The target is a Rieske domain-containing protein from Hymenobacter, or possibly one domain of it: MDRKEFLQLFGMGATALVASVCLGGCGSKSSDPAPTPATNVDFTVDLTASSSADLNDAAKGYIYGPNRDVIVAKTTAGAYVAFQAPCPHQGTSVYFNQSQSRFICPNHNAVFTVGGAVVSGPVSQGLKQYTVVQTGTSLRITG

The starting design is a 75-residue minibinder: NRARRRREIGRILVYGYMFLRNNGKEDVADRYLDDAVRVFDKSEAAIMRAFDKYRSAMGDFADNLKYDARRVFAQ

The site has two parts. Binder helices 1 and 2 meet the target's N-terminal helix, which presents R3, F6, L7 and F10. Binder helices 1, 3 and 4 meet a surface made mostly of strands and loops, including target Y62, Y64, R68, S93, Y95 and P106. All structures and binding outcomes here are computational estimates, and none has been measured. Each design is made from, and compared with, the best so far, called the current lead.

What happens when the binder changes from V to Y at position 37?

Result: The mutation is predicted to be severely damaging. V37, in helix 2, rests against target F6, and with tyrosine there is no reliable model of the complex. The much larger ring probably lacks room.

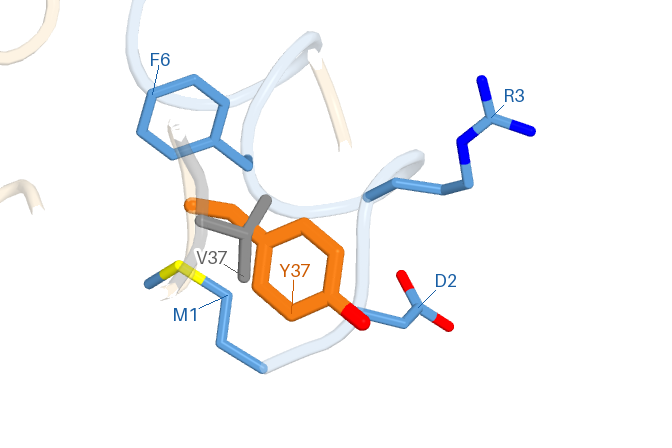
V to Y at position 37 beside target M1, D2, R3 and F6, with the old side chain gray, the new one orange and target residues blue. These views use one predicted model apiece and draw its polar contacts as dashes; the text follows the consensus of the predictions, so the two can differ.

What about D to N at position 63?

Result: This is predicted to be tolerated, and the current lead stays. Both side chains, in helix 4, only graze target R68, so the negative charge seems to matter little. Elsewhere, binder Y15 gains a hydrogen bond to target T92.

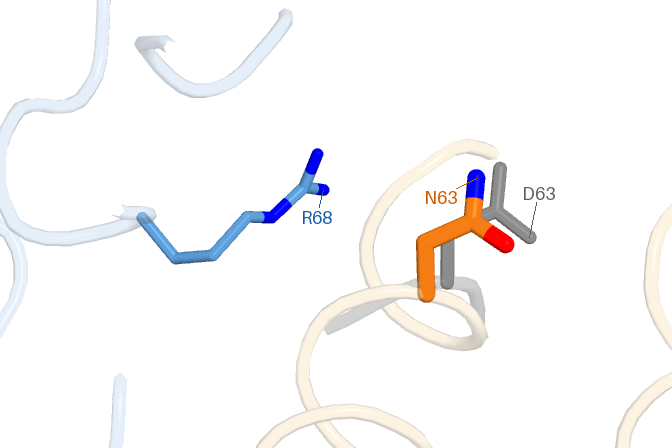
D to N at position 63, with target R68.

How does a design fare with Y to F at position 15, D to E at position 30 and D to S at position 34?

Result: The combination is predicted to be highly damaging. In the current lead, Y15 lies against target T92, P106 and N107, while D30 and D34 form salt bridges with target R3. The mutations remove a hydroxyl, lengthen one acid and neutralize the other. No convincing complex emerges, and the cause cannot be assigned to any one of them.

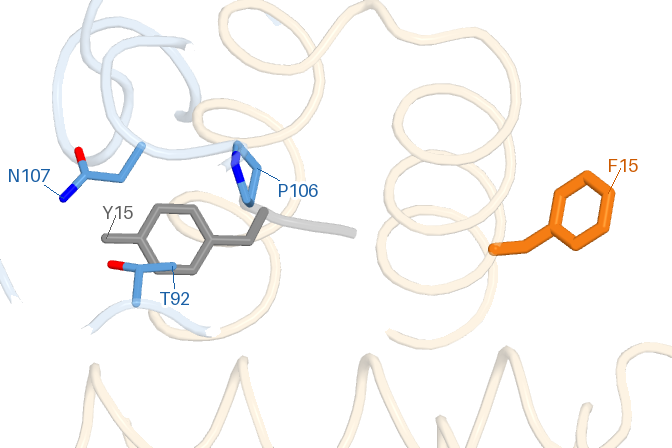
Y to F at position 15, laid onto the earlier design's pose, with target T92, P106 and N107.

What follows from G to A at position 59?

Result: A strongly damaging effect is predicted. G59 sits in a binder loop that skims target D54 and K60, and the alanine design cannot be placed with confidence. The loop may need a backbone shape that glycine adopts easily, or may have no space for a methyl group.

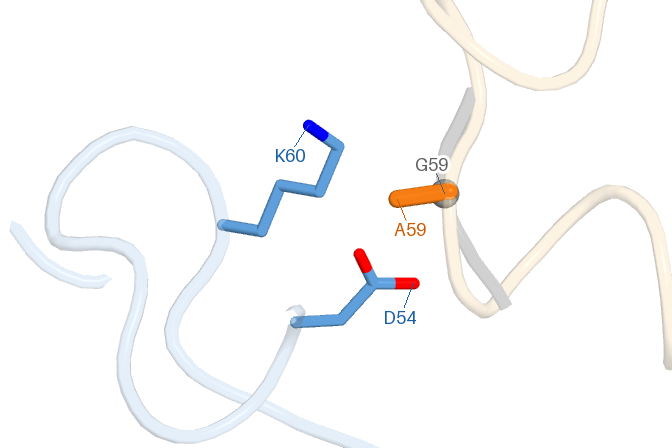
G to A at position 59, overlaid on the earlier pose near target D54 and K60.

What does F to L at position 61 do?

Result: It is predicted to be very damaging. F61, in helix 4, nestles against target Y62, Y95 and P106. Leucine is also hydrophobic, yet gives no dependable binding arrangement, which suggests that these target rings need a broad, flat partner.

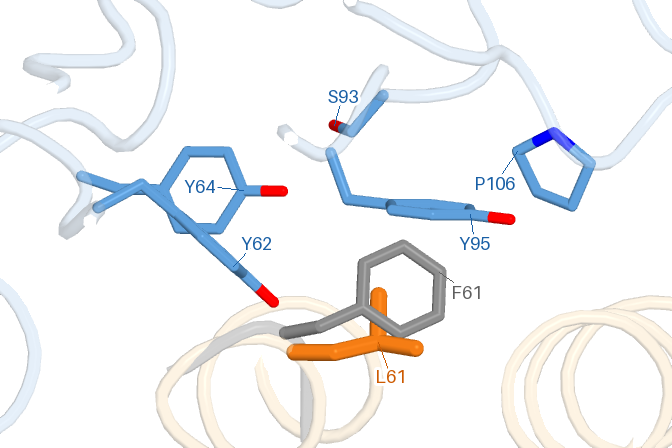
F to L at position 61, superimposed on the earlier pose among target Y62, Y64, S93, Y95 and P106.

How does F to M at position 19 compare?

Result: The mutation is predicted to be advantageous, and this design becomes the current lead. Both residues reach from helix 1 to target Y95, so the contacts alone do not explain the gain. Flexible methionine may settle against the tyrosine more comfortably than a rigid ring does.

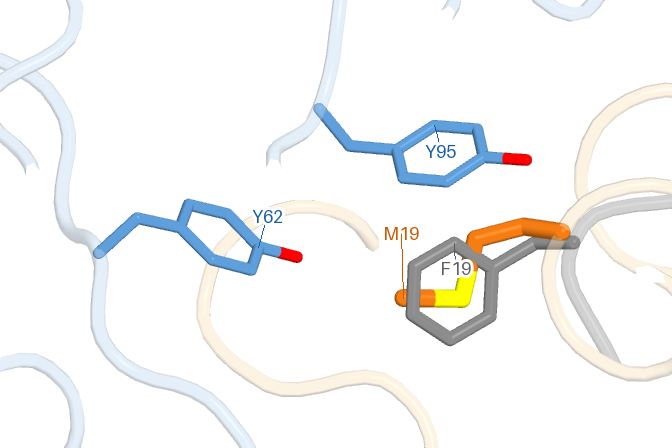
F to M at position 19, with target Y62 and Y95.

With M19 carried forward, what comes of R to Q at position 7, V to I at position 14 and N to V at position 64?

Result: Together they are predicted to be damaging. Where binder R7 only brushes target F10, Q7 packs against it and hydrogen bonds to the backbone of target L9. I14 keeps target F6, L7 and F10 but loses G11. V64 still touches target Y64 and R68, but gives up hydrogen bonds to R68 and S93. Binder D60 and F61 also lose backbone hydrogen bonds. These polar losses may outweigh the gains, though no mutation is isolated.

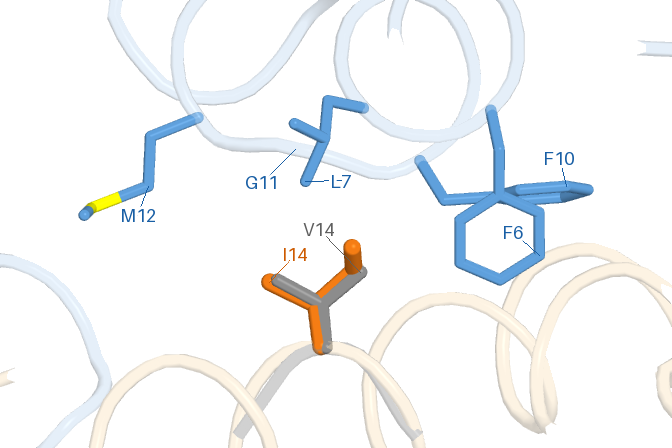
V to I at position 14, with target F6, L7, F10, G11 and M12.

What is the effect of M to W at position 19, S to E at position 56 and D to E at position 60?

Result: The set is predicted to be severely damaging, leaving no trustworthy complex. In the current lead, M19 touches target Y95 and S56 makes a backbone hydrogen bond with target K60. Binder D60 fits against target I63 and Y64, bonds to the Y64 backbone and forms a salt bridge with R68. A longer acid could upset that network, but the bulk at 19 or the charge at 56 could also be responsible.

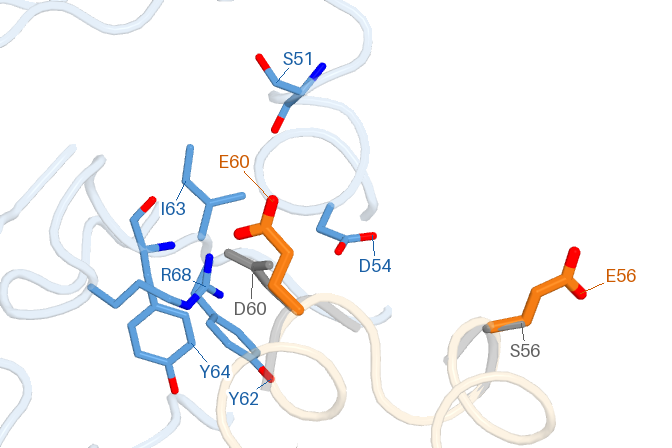
D to E at position 60 and S to E at position 56, laid onto the earlier pose with target S51, D54, Y62, I63, Y64 and R68.

What about Y to R at position 15, M to Q at position 18 and Y to R at position 67?

Result: These mutations are predicted to be highly damaging. Binder Y15 covers target T92, P106 and N107, M18 meets target M12, and Y67 leans on target R68. The new design finds no clear placement. Lost packing and repulsion between binder R67 and target R68 are both plausible causes.

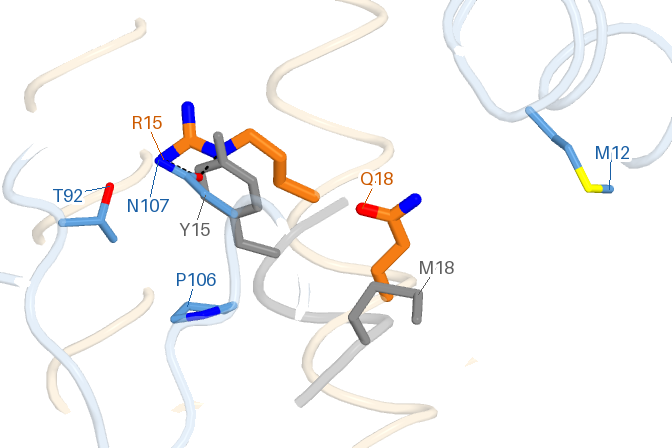
Y to R at position 15 and M to Q at position 18, with target M12, T92, P106 and N107.

How does the binder respond to Y to R at position 17?

Result: The prediction is that this is damaging. Arginine keeps the tyrosine's contact with target L7, but binder V14, D30 and V37 lose packing against target L7, R3 and M1, respectively. The ring may help seat helices 1 and 2 on the target helix.

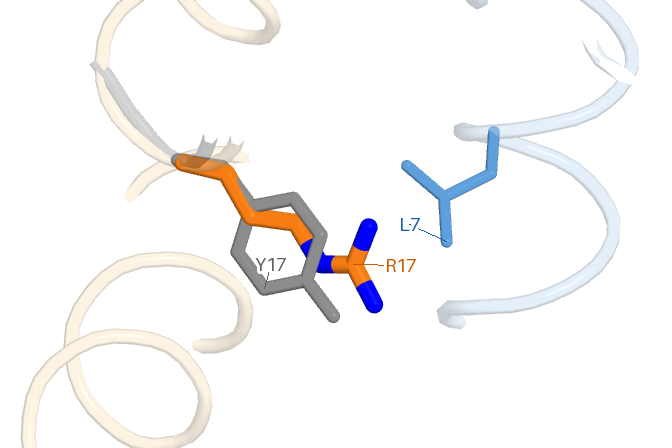
Y to R at position 17, with target L7.

What happens with L to D at position 13?

Result: It is predicted to be strongly damaging. L13, in helix 1, presses against target F6, and the aspartate design yields no credible complex. Placing a charge against this nonpolar ring probably costs both hydration and packing.

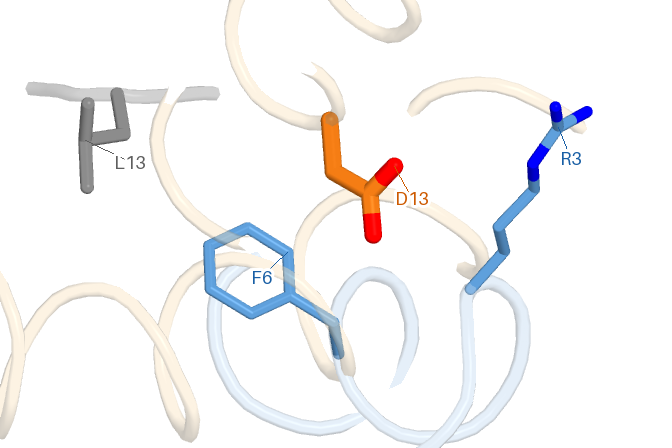
L to D at position 13, overlaid on the earlier pose beside target R3 and F6.

What follows from V to I at position 14, N to D at position 22 and N to D at position 64?

Result: A very damaging outcome is predicted, with no reliable bound structure. In the current lead, V14 rests on the target helix, N22 hydrogen bonds to target Y95 and N109, and N64 to target R68 and S93. Aspartate adds charge and lacks asparagine's side-chain hydrogen bond donor, but this design cannot show which mutation matters.

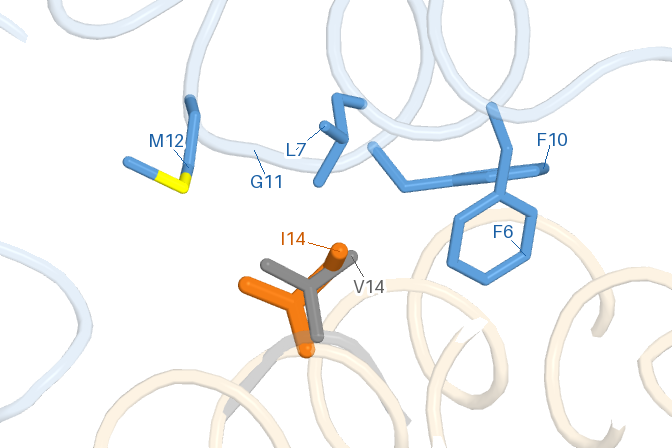
V to I at position 14, shown against target F6, L7, F10, G11 and M12.

What does L to W at position 33 do?

Result: The mutation is predicted to be severely damaging. Like leucine, tryptophan contacts target R3, F6 and L7 from helix 2. Although some new contacts appear elsewhere, binder L13 loses target F6, and V14 loses target F6 and F10. The large ring seems to wedge its neighbors away from their partners.

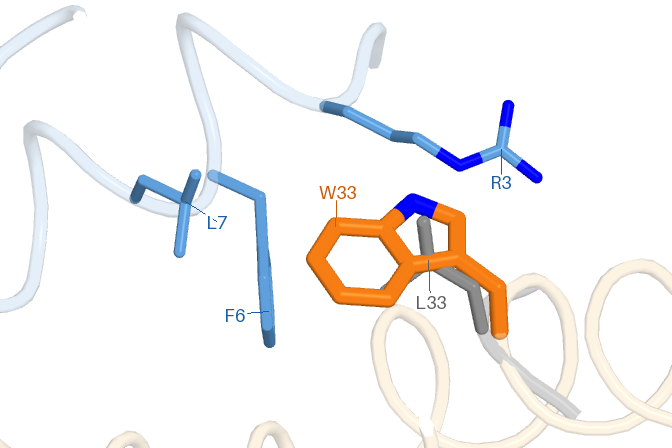
L to W at position 33, with target R3, F6 and L7.

How does a design fare with G to I at position 10, L to V at position 33 and A to V at position 36?

Result: The combination is predicted to be damaging. Binder G10 scarcely reaches target F6 and F10, whereas I10 meets target M1. V33 loses target L7, and V36 keeps target F6. Binder Y17 and M18 gain contact with target F10, while F40 loses both F6 and F10. The hydrophobic patch appears to repack less favorably, with no single mutation identifiable as the cause.

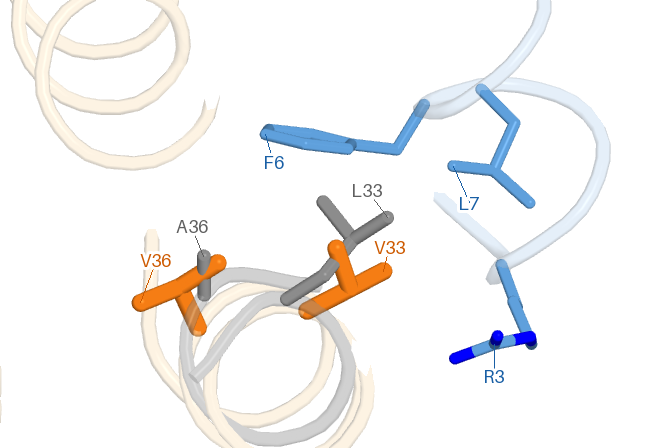
L to V at position 33 and A to V at position 36, with target R3, F6 and L7.

What about N to S at position 64?

Result: This is predicted to be highly damaging. N64 packs against target Y64 and R68 and hydrogen bonds to R68 and S93, while serine hardly reaches any of them. Binder D60 also loses its salt bridge with target R68, and F61 its packing on target Y62. The position appears to need reach as well as polarity.

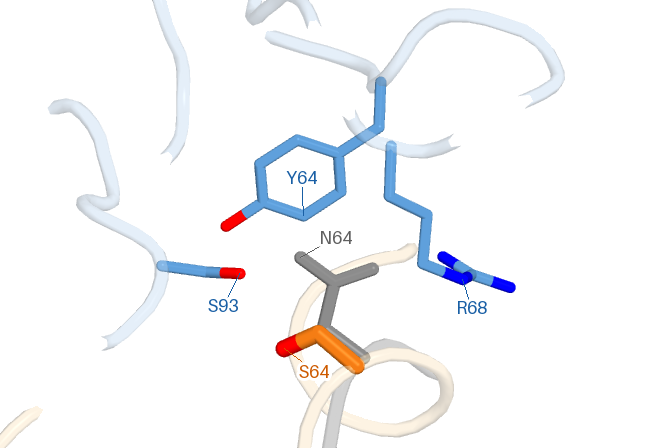
N to S at position 64, with target Y64, R68 and S93.

What comes of N to D at position 22, K to L at position 25 and D to E at position 63?

Result: Together they are predicted to be advantageous, and all three join M19 in the current lead. Binder N22 hydrogen bonds to target Y95 and N109, whereas D22 bonds to Y95 and N97 and also packs against Y95. Position 25 has no lasting target contact before or after, and position 63 still only grazes target R68. Binder N23 loses its bond to target N97, but F61 gains packing on target Y64 and S93, and N64 on S93. A closer fit here may explain the gain, which belongs to the set as a whole.

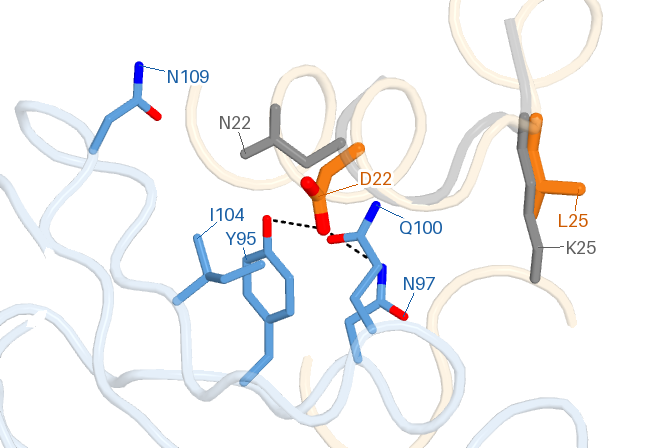
N to D at position 22 and K to L at position 25, with target Y95, N97, Q100, I104 and N109.

What is the effect of R to L at position 6, Y to D at position 15 and D to A at position 22?

Result: They are predicted to be strongly damaging, and the binder's placement becomes uncertain. Binder R6 only brushes target F10. Losing the Y15 ring against target T92, P106 and N107, or the D22 bonds to target Y95 and N97, therefore seems a likelier cause.

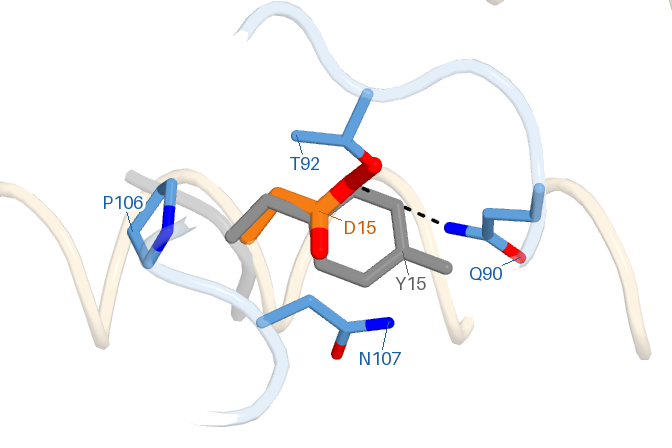
Y to D at position 15, with target Q90, T92, P106 and N107.

How does V to S at position 14 compare?

Result: It is predicted to be tolerated, leaving the current lead unchanged. Valine packs against target F6, L7, F10 and G11, while serine instead hydrogen bonds to the F10 backbone. The new bond may offset the lost packing.

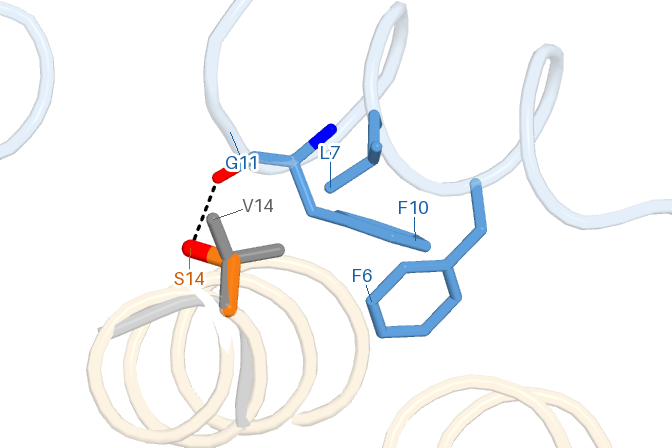
V to S at position 14, with target F6, L7, F10 and G11.

The best design overall has this sequence: NRARRRREIGRILVYGYMMLRDNGLEDVADRYLDDAVRVFDKSEAAIMRAFDKYRSAMGDFAENLKYDARRVFAQ

It carries F to M at position 19, N to D at position 22, K to L at position 25 and D to E at position 63. Its predicted binding is far better than the starting design's, and its interface is modelled with confidence.

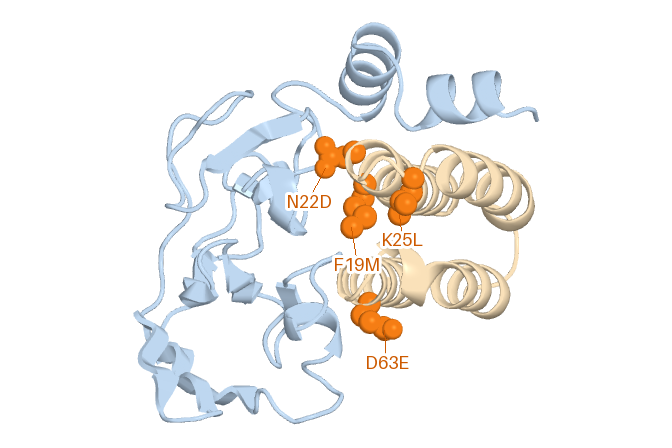
The whole final complex, with the target pale blue, the binder pale orange and side chains that differ from the start as orange spheres.

Against the target's N-terminal helix, the predictions favor a closely fitted hydrophobic surface built from binder L13, Y17, L33, A36, V37 and F40, with D30 and D34 pairing with target R3. They disfavor aspartate at 13, arginine at 17 and large aromatics at 33 or 37. Position 14 accepts either valine or a hydrogen-bonding serine.

Against the strands and loops, they favor binder glycine at 59, an aromatic ring at 61 and asparagine's reach and hydrogen bonding at 64. Methionine at 19 suits target Y95, as apparently does aspartate at 22, though its gain comes only alongside L25 and E63. Binder Y15 and D60 look worth keeping, on the evidence of their contacts and of combined mutations, while position 63 is permissive. The changes to avoid here include some that look mild: adding a methyl at 59, replacing the ring at 61 with leucine and shortening the side chain at 64.